User: The target is an acylphosphatase from Bacteroidota, and the binder is a nanobody modelled against a mostly helical patch of its surface.

Target sequence: MKTVRLIIKGKVQGVFYRATAKDVADLTGVKGWVKNLPDNNVEITATATEETLQKFINWCKQGPPKARVDDVIVEELDLEEFNGFRIIR

Starting nanobody: EVQLVESGGGLVQPGGSLRLSCAASGYTIKYDPVGWYRQAPGKGREFVAAISSGGSTRYADSVKGRFTISRDNSKNTVYLQMNSLRAEDTAVYYCAAYDILRNLGLYWGQGTQVTVSS

A model of the two together, with the target as the first chain:
Amino acid sequence: MKTVRLIIKGKVQGVFYRATAKDVADLTGVKGWVKNLPDNNVEITATATEETLQKFINWCKQGPPKARVDDVIVEELDLEEFNGFRIIR
Amino acid sequence: EVQLVESGGGLVQPGGSLRLSCAASGYTIKYDPVGWYRQAPGKGREFVAAISSGGSTRYADSVKGRFTISRDNSKNTVYLQMNSLRAEDTAVYYCAAYDILRNLGLYWGQGTQVTVSS
Repeated sequence: MKTVRLIIKGKVQGVFYRATAKDVADLTGVKGWVKNLPDNNVEITATATEETLQKFINWCKQGPPKARVDDVIVEELDLEEFNGFRIIR
Repeated sequence: EVQLVESGGGLVQPGGSLRLSCAASGYTIKYDPVGWYRQAPGKGREFVAAISSGGSTRYADSVKGRFTISRDNSKNTVYLQMNSLRAEDTAVYYCAAYDILRNLGLYWGQGTQVTVSS
């Protein structure tokens, strides 16, 4: 189990990024949260096994169909547990 | 072409049971997570249950202890056994799968209606 912080850069707000990320997280078993940042990027904190996190990060690099993802910055954090995956407003 | 087809929905009284099926074609479900979501009228889509390629299961809190997800890889099919049904379980139920190799997001079925009413 690892916890990562992801910064998703690009045209990623207003394209259902957060809603789709939650659907993928719920299906794959990623716990944590997602929120829009003031700089038009998206931030995710995600806890899962290394294998599951790799798969989730690969999805984040693509995003939903209307998104344009220019970069995903990954930072490993100290392990943190969550109850499910939430969208933070 | 990937296709997920749900079946087994219908009208049932509170406390009753239904078994939903999701048959996949053009896609081998045994390698990736597959799950169920539902959408009631006027509400957003919500997660119900998922099963991993390794057989690990996860459930929304609202359905734990009442619903059981399973898979039969020889039939390329996933099931949702729904017991002790309640009026609030009334929704269109959708099967979803994620193909990690193609990385194209979730594939969705067209849904099957479940109605729990007296």

How do they meet?

Model: All structures and outcomes here are computed, from comparisons of predicted interfaces, and none is measured. Numbering runs sequentially along each chain, without an antibody scheme.

The site spans two target helices, one bearing D23, V24, D26, L27 and T28, followed by G29 in a loop, and the other K55, N58, W59 and Q62. In the binder's framework, Y37 and R45 engage target D23, and F47 rests against D26. CDR1 and CDR2 lie around target L27, while CDR3 reaches both helices.

User: What does the binder replacement R58H do?

Model: R58, in CDR2, hydrogen-bonds to the backbone of target D26 and L27 and lies against G29. Predicted binding is essentially unchanged with histidine. It keeps the D26 bond and the G29 contact, and binder L104 gains contact with target Q62, so the L27 bond seems dispensable. The starting design remains the current lead.

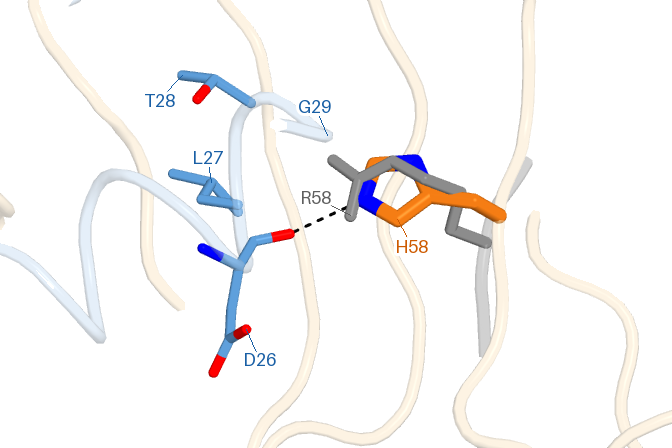
R58H beside target D26, L27 and G29, with the old side chain gray, the new one orange and target residues blue. Only one of the repeated predictions is pictured each time, with dashes for its possible hydrogen bonds; the text counts only contacts that most of the models share.

User: And A96I?

Model: A96, in CDR3, only grazes target L27. The mutant ranks lower and is dropped. Isoleucine presses against L27, but binder L106 loses its contact there, suggesting that the added bulk displaces a useful neighbor.

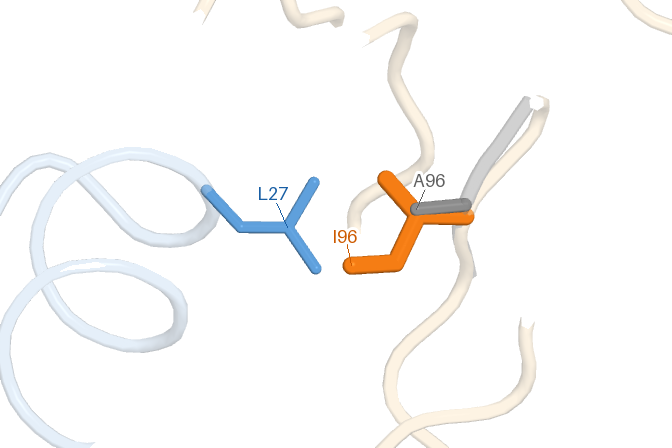
A96I beside target L27.

User: What about N103G?

Model: N103, in CDR3, hydrogen-bonds to the backbone of target N58, and its own backbone bonds to Q62. The replacement is predicted to be neutral and is not kept. Glycine retains just a faint touch on Q62, so those bonds apparently add little here.

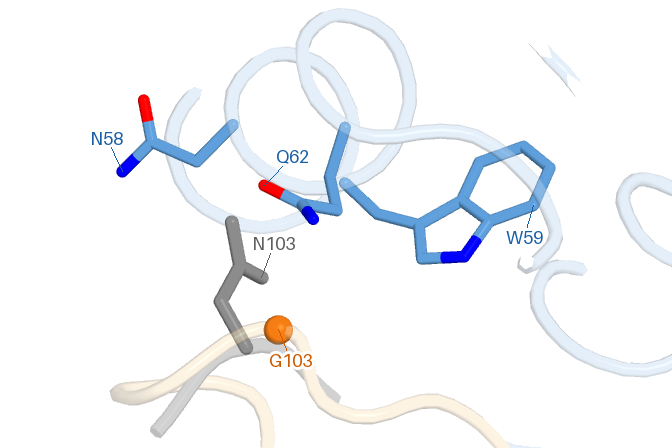
N103G near target N58, W59 and Q62.

User: How does R102P fare?

Model: R102, in CDR3, has no consistent target contact. The mutant ranks level with the current lead, which stays. Proline also stays clear of the target, probably explaining the tolerance, although binder P33 now meets target T28 and binder Y37 meets L27.

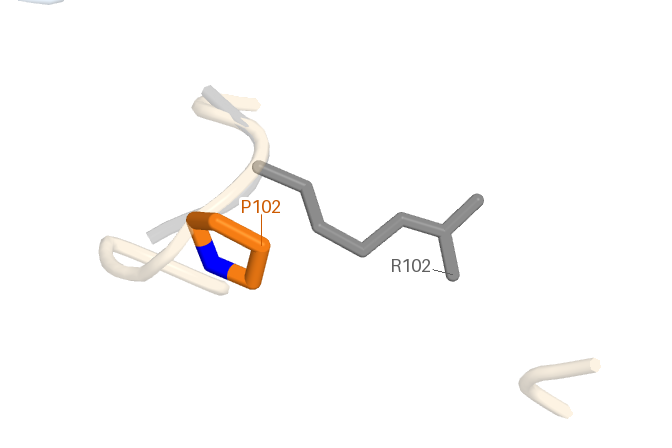
R102P, with no target residue close enough to draw.

User: And N103M?

Model: This replaces the asparagine bonded to target N58 and Q62. Predicted binding is about the same, and asparagine stays. Methionine finds no lasting partner, while binder P33 gains target T28. Again the asparagine looks expendable.

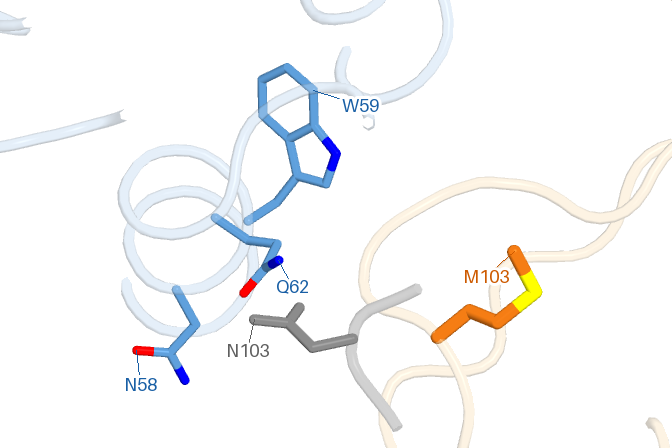
N103M near target N58, W59 and Q62.

User: What happens with I100Q?

Model: I100, in CDR3, rests against target K55. The mutant is predicted to bind better and becomes the current lead. Glutamine keeps that contact and adds a hydrogen bond to K55, while binder Y37 and N103 gain contacts with target L27 and W59, respectively. A long polar side chain plausibly suits lysine, whose hydrocarbon stem ends in a charged amine.

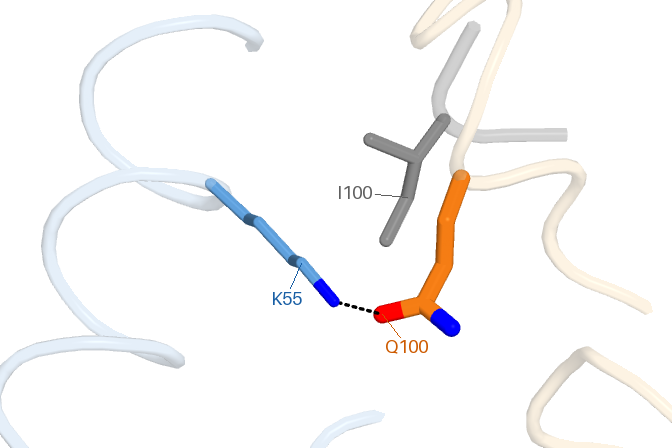
I100Q beside target K55.

User: What about G35N?

Model: G35, in CDR1, lies just within reach of target L27. Predicted binding is sharply reduced, so glycine stays. The mutant has no reliable placement on the target, leaving no contacts to interpret, but there may be no room for a side chain so near L27.

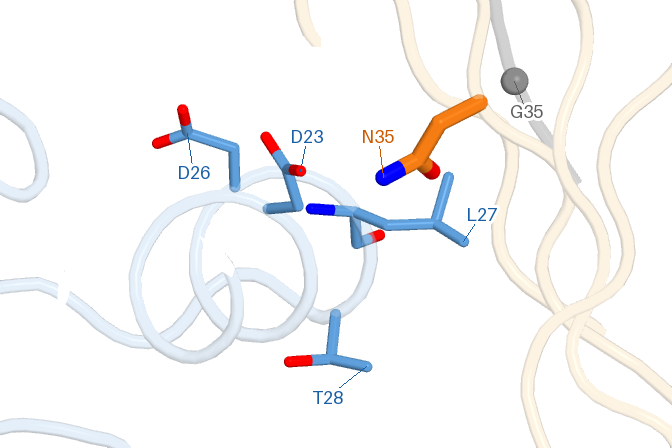
G35N laid onto the earlier design's pose, near target D23, D26, L27 and T28.

User: And L106Y?

Model: In the current lead, L106 of CDR3 sits against target D23 and L27. The mutant ranks far lower and is discarded. Tyrosine touches both, plus V24, but binder N103 loses its hydrogen bond to target N58 and its contacts with N58 and W59. The larger ring may push CDR3 off the second helix.

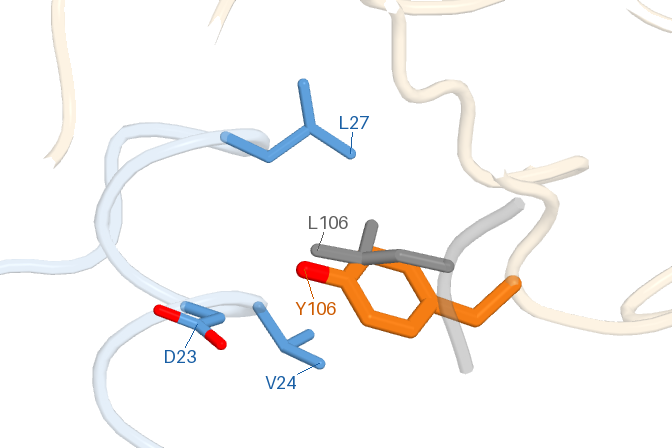
L106Y beside target D23, V24 and L27.

User: What does L106G do?

Model: It removes the same leucine from target D23 and L27. This is predicted to be strongly deleterious, and no dependable binding arrangement emerges. Glycine presumably gives up hydrophobic contact and loosens the loop. Leucine stays, apparently fitting better than either extreme of size.

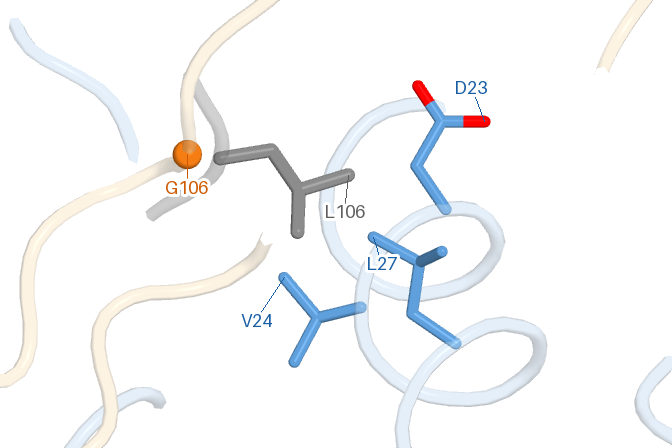
L106G with target D23, V24 and L27.

User: How about Y98V?

Model: Y98, in CDR3, now lies against target V24, T28 and W59. Predicted binding is roughly unchanged, so the current lead stands. Valine contacts L27 instead, binder Q100 loses its bond to target K55, and binder N103 loses its N58 bond and W59 contact. These losses do not explain the tie.

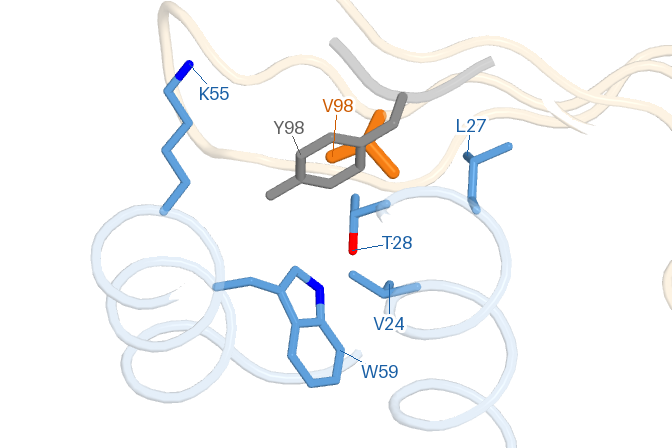
Y98V among target V24, L27, T28, K55 and W59.

User: And Y98L?

Model: The same tyrosine, touching target V24, T28 and W59, becomes leucine. This mutant scores above the current lead and takes its place, carrying I100Q along. Leucine rests on V24, binder P33 gains target L27, and the backbone of binder N103 bonds to Q62. Binder Y37 loses its packing against L27, and the hydrogen bonds to target K55 and N58 disappear. Leucine, slimmer than tyrosine and longer than valine, may let the surfaces settle together better.

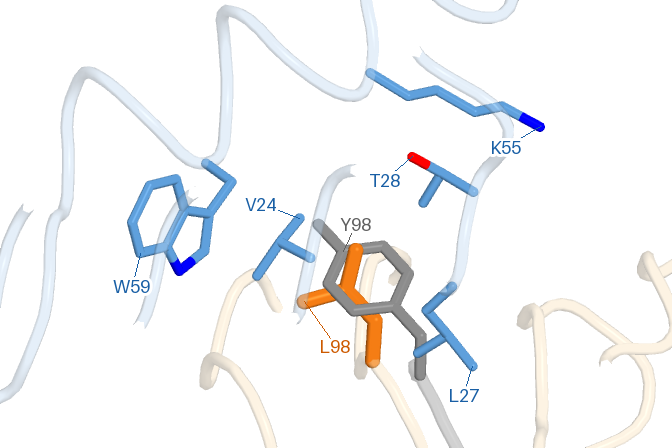
Y98L among target V24, L27, T28, K55 and W59.

User: What happens with A50I?

Model: A50, in CDR2, sits against target L27. The mutant is predicted to bind much worse, and alanine is retained. No trustworthy pose results, possibly because a branched side chain cannot fit where a methyl group already meets L27.

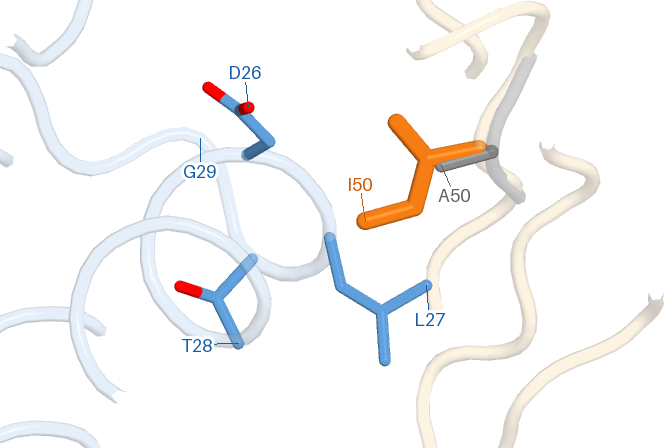
A50I laid onto the earlier design's pose, near target D26 to G29.

User: What about G35N in this background?

Model: Binder G35 still only brushes target L27. The mutant again ranks far lower and is dropped. Its placement is again uncertain, suggesting that Y98L does not relieve the presumed crowding.

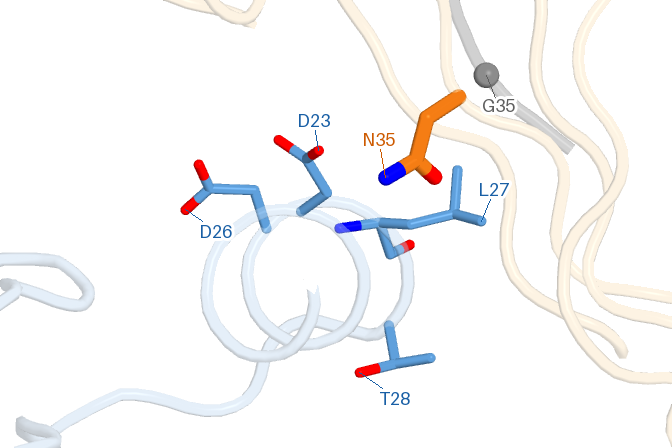
G35N overlaid on the earlier design's pose, with target D23, D26, L27 and T28.

User: And L104S?

Model: L104, in CDR3, makes marginal contact with target Q62. The replacement is predicted to be neutral and is not carried forward. Serine lies against target W59, so a large hydrophobic side chain seems unnecessary here in this background.

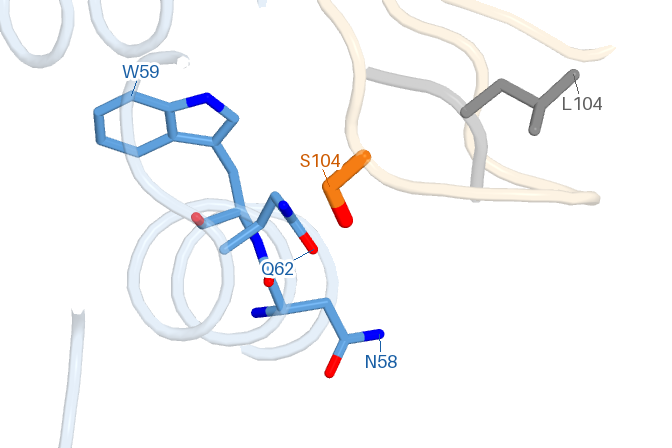
L104S, with the old binder laid onto the new pose, near target N58, W59 and Q62.

User: How does N103F fare?

Model: Binder N103 now bonds to target Q62 through its backbone. The mutant ranks about level, leaving the current lead in place. Phenylalanine keeps that bond, which needs no particular side chain and may explain the tolerance.

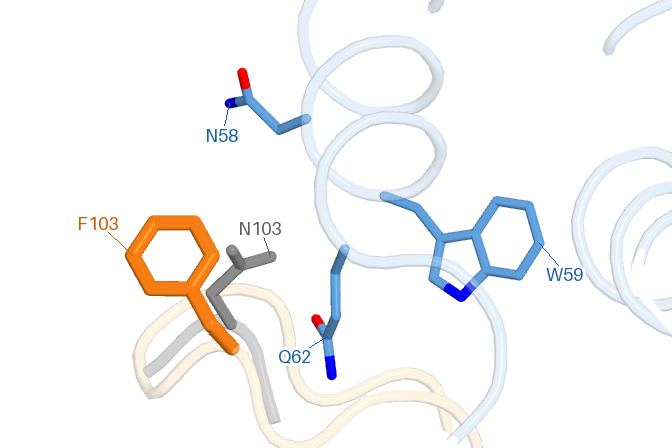
N103F near target N58, W59 and Q62.

User: What does R58S do?

Model: Binder R58 still bonds to the backbone of target D26 and L27 and touches G29. Predicted binding is effectively unchanged, and arginine stays. Serine merely skims D26, and binder Q100 loses its packing against target K55. However, binder P33 gains target T28 and binder L104 gains W59 and Q62, which may compensate.

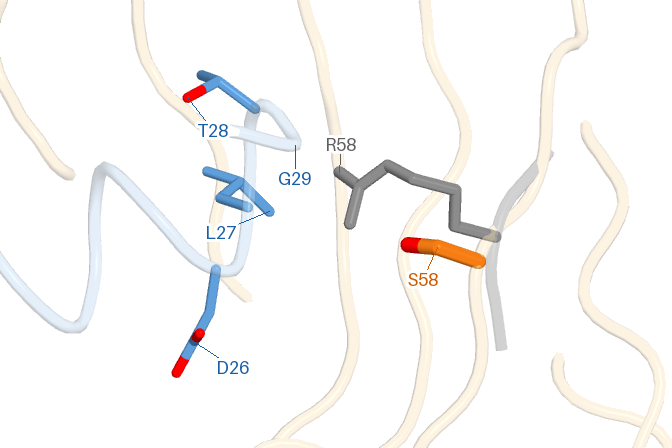
R58S beside target D26 to G29.

User: And N103S?

Model: The asparagine's contact is again its backbone bond to target Q62. Predicted binding is improved, making this mutant the current lead. Serine keeps the bond, and binder L104 settles against target W59 and Q62. A small polar side chain may help shape the loop, since phenylalanine gives no such benefit, nor do glycine or methionine in the starting background. The same L104 contacts appear with the neutral R58S, so they may not be the whole explanation.

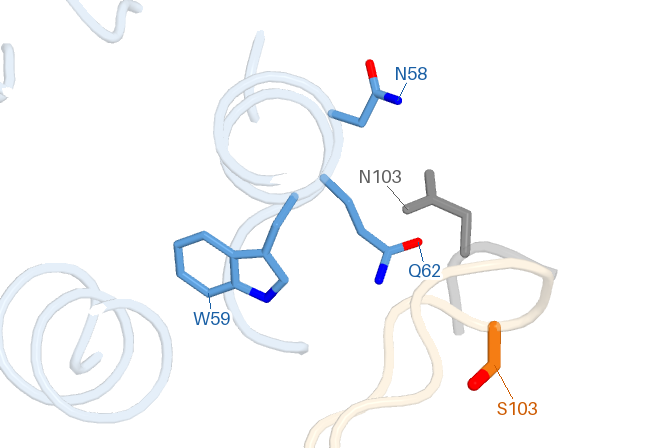
N103S near target N58, W59 and Q62.

User: What about Q100S?

Model: Binder Q100 now only lightly touches target T28 and K55. The mutant scores below the current lead, so glutamine stays. Serine makes no stable contact, binder S103 loses its bond to target Q62, and binder L104 leaves W59 and Q62. Glutamine may therefore support the loop's position even with little direct contact.

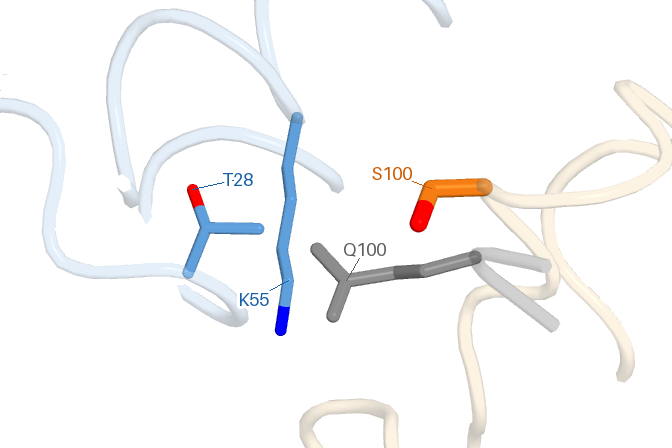
Q100S near target T28 and K55.

User: Which design is best overall?

Model: The one combining Y98L, I100Q and N103S. It ranks far higher than the start, and its interface is predicted with confidence.

Final nanobody: EVQLVESGGGLVQPGGSLRLSCAASGYTIKYDPVGWYRQAPGKGREFVAAISSGGSTRYADSVKGRFTISRDNSKNTVYLQMNSLRAEDTAVYYCAALDQLRSLGLYWGQGTQVTVSS

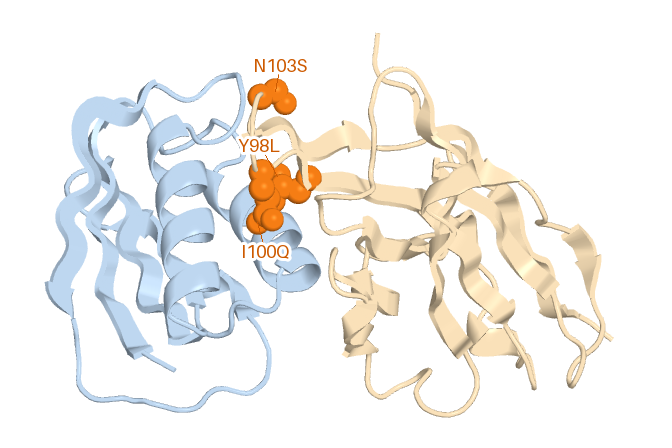
The final complex, with the target pale blue, the binder pale orange and the side chains that differ from the start as orange spheres.

User: So what does this target want from a binder?

Model: The predictions favor a close fit around target L27, with binder P33 and A50 against it and small residues at 35 and 96. Target D23 takes a salt bridge from binder R45 and contacts from Y37 and W108. Binder Y37 also bonds to the backbone of D23 and L27, and F47 covers D26. These framework residues and P33 are never varied, so their importance is inferred from contacts alone.

In CDR3, the predictions favor leucine at 98 against target V24, leucine at 106, the long polar glutamine at 100 and serine at 103. The backbones of binder 103 and 104 bond to target Q62, with L104 against W59. Binder positions 58, 102 and 104 tolerate the replacements tried.

The predictions argue against adding bulk at binder 35, 50 or 96, swapping L106 for something much larger or smaller, and shortening Q100 to serine.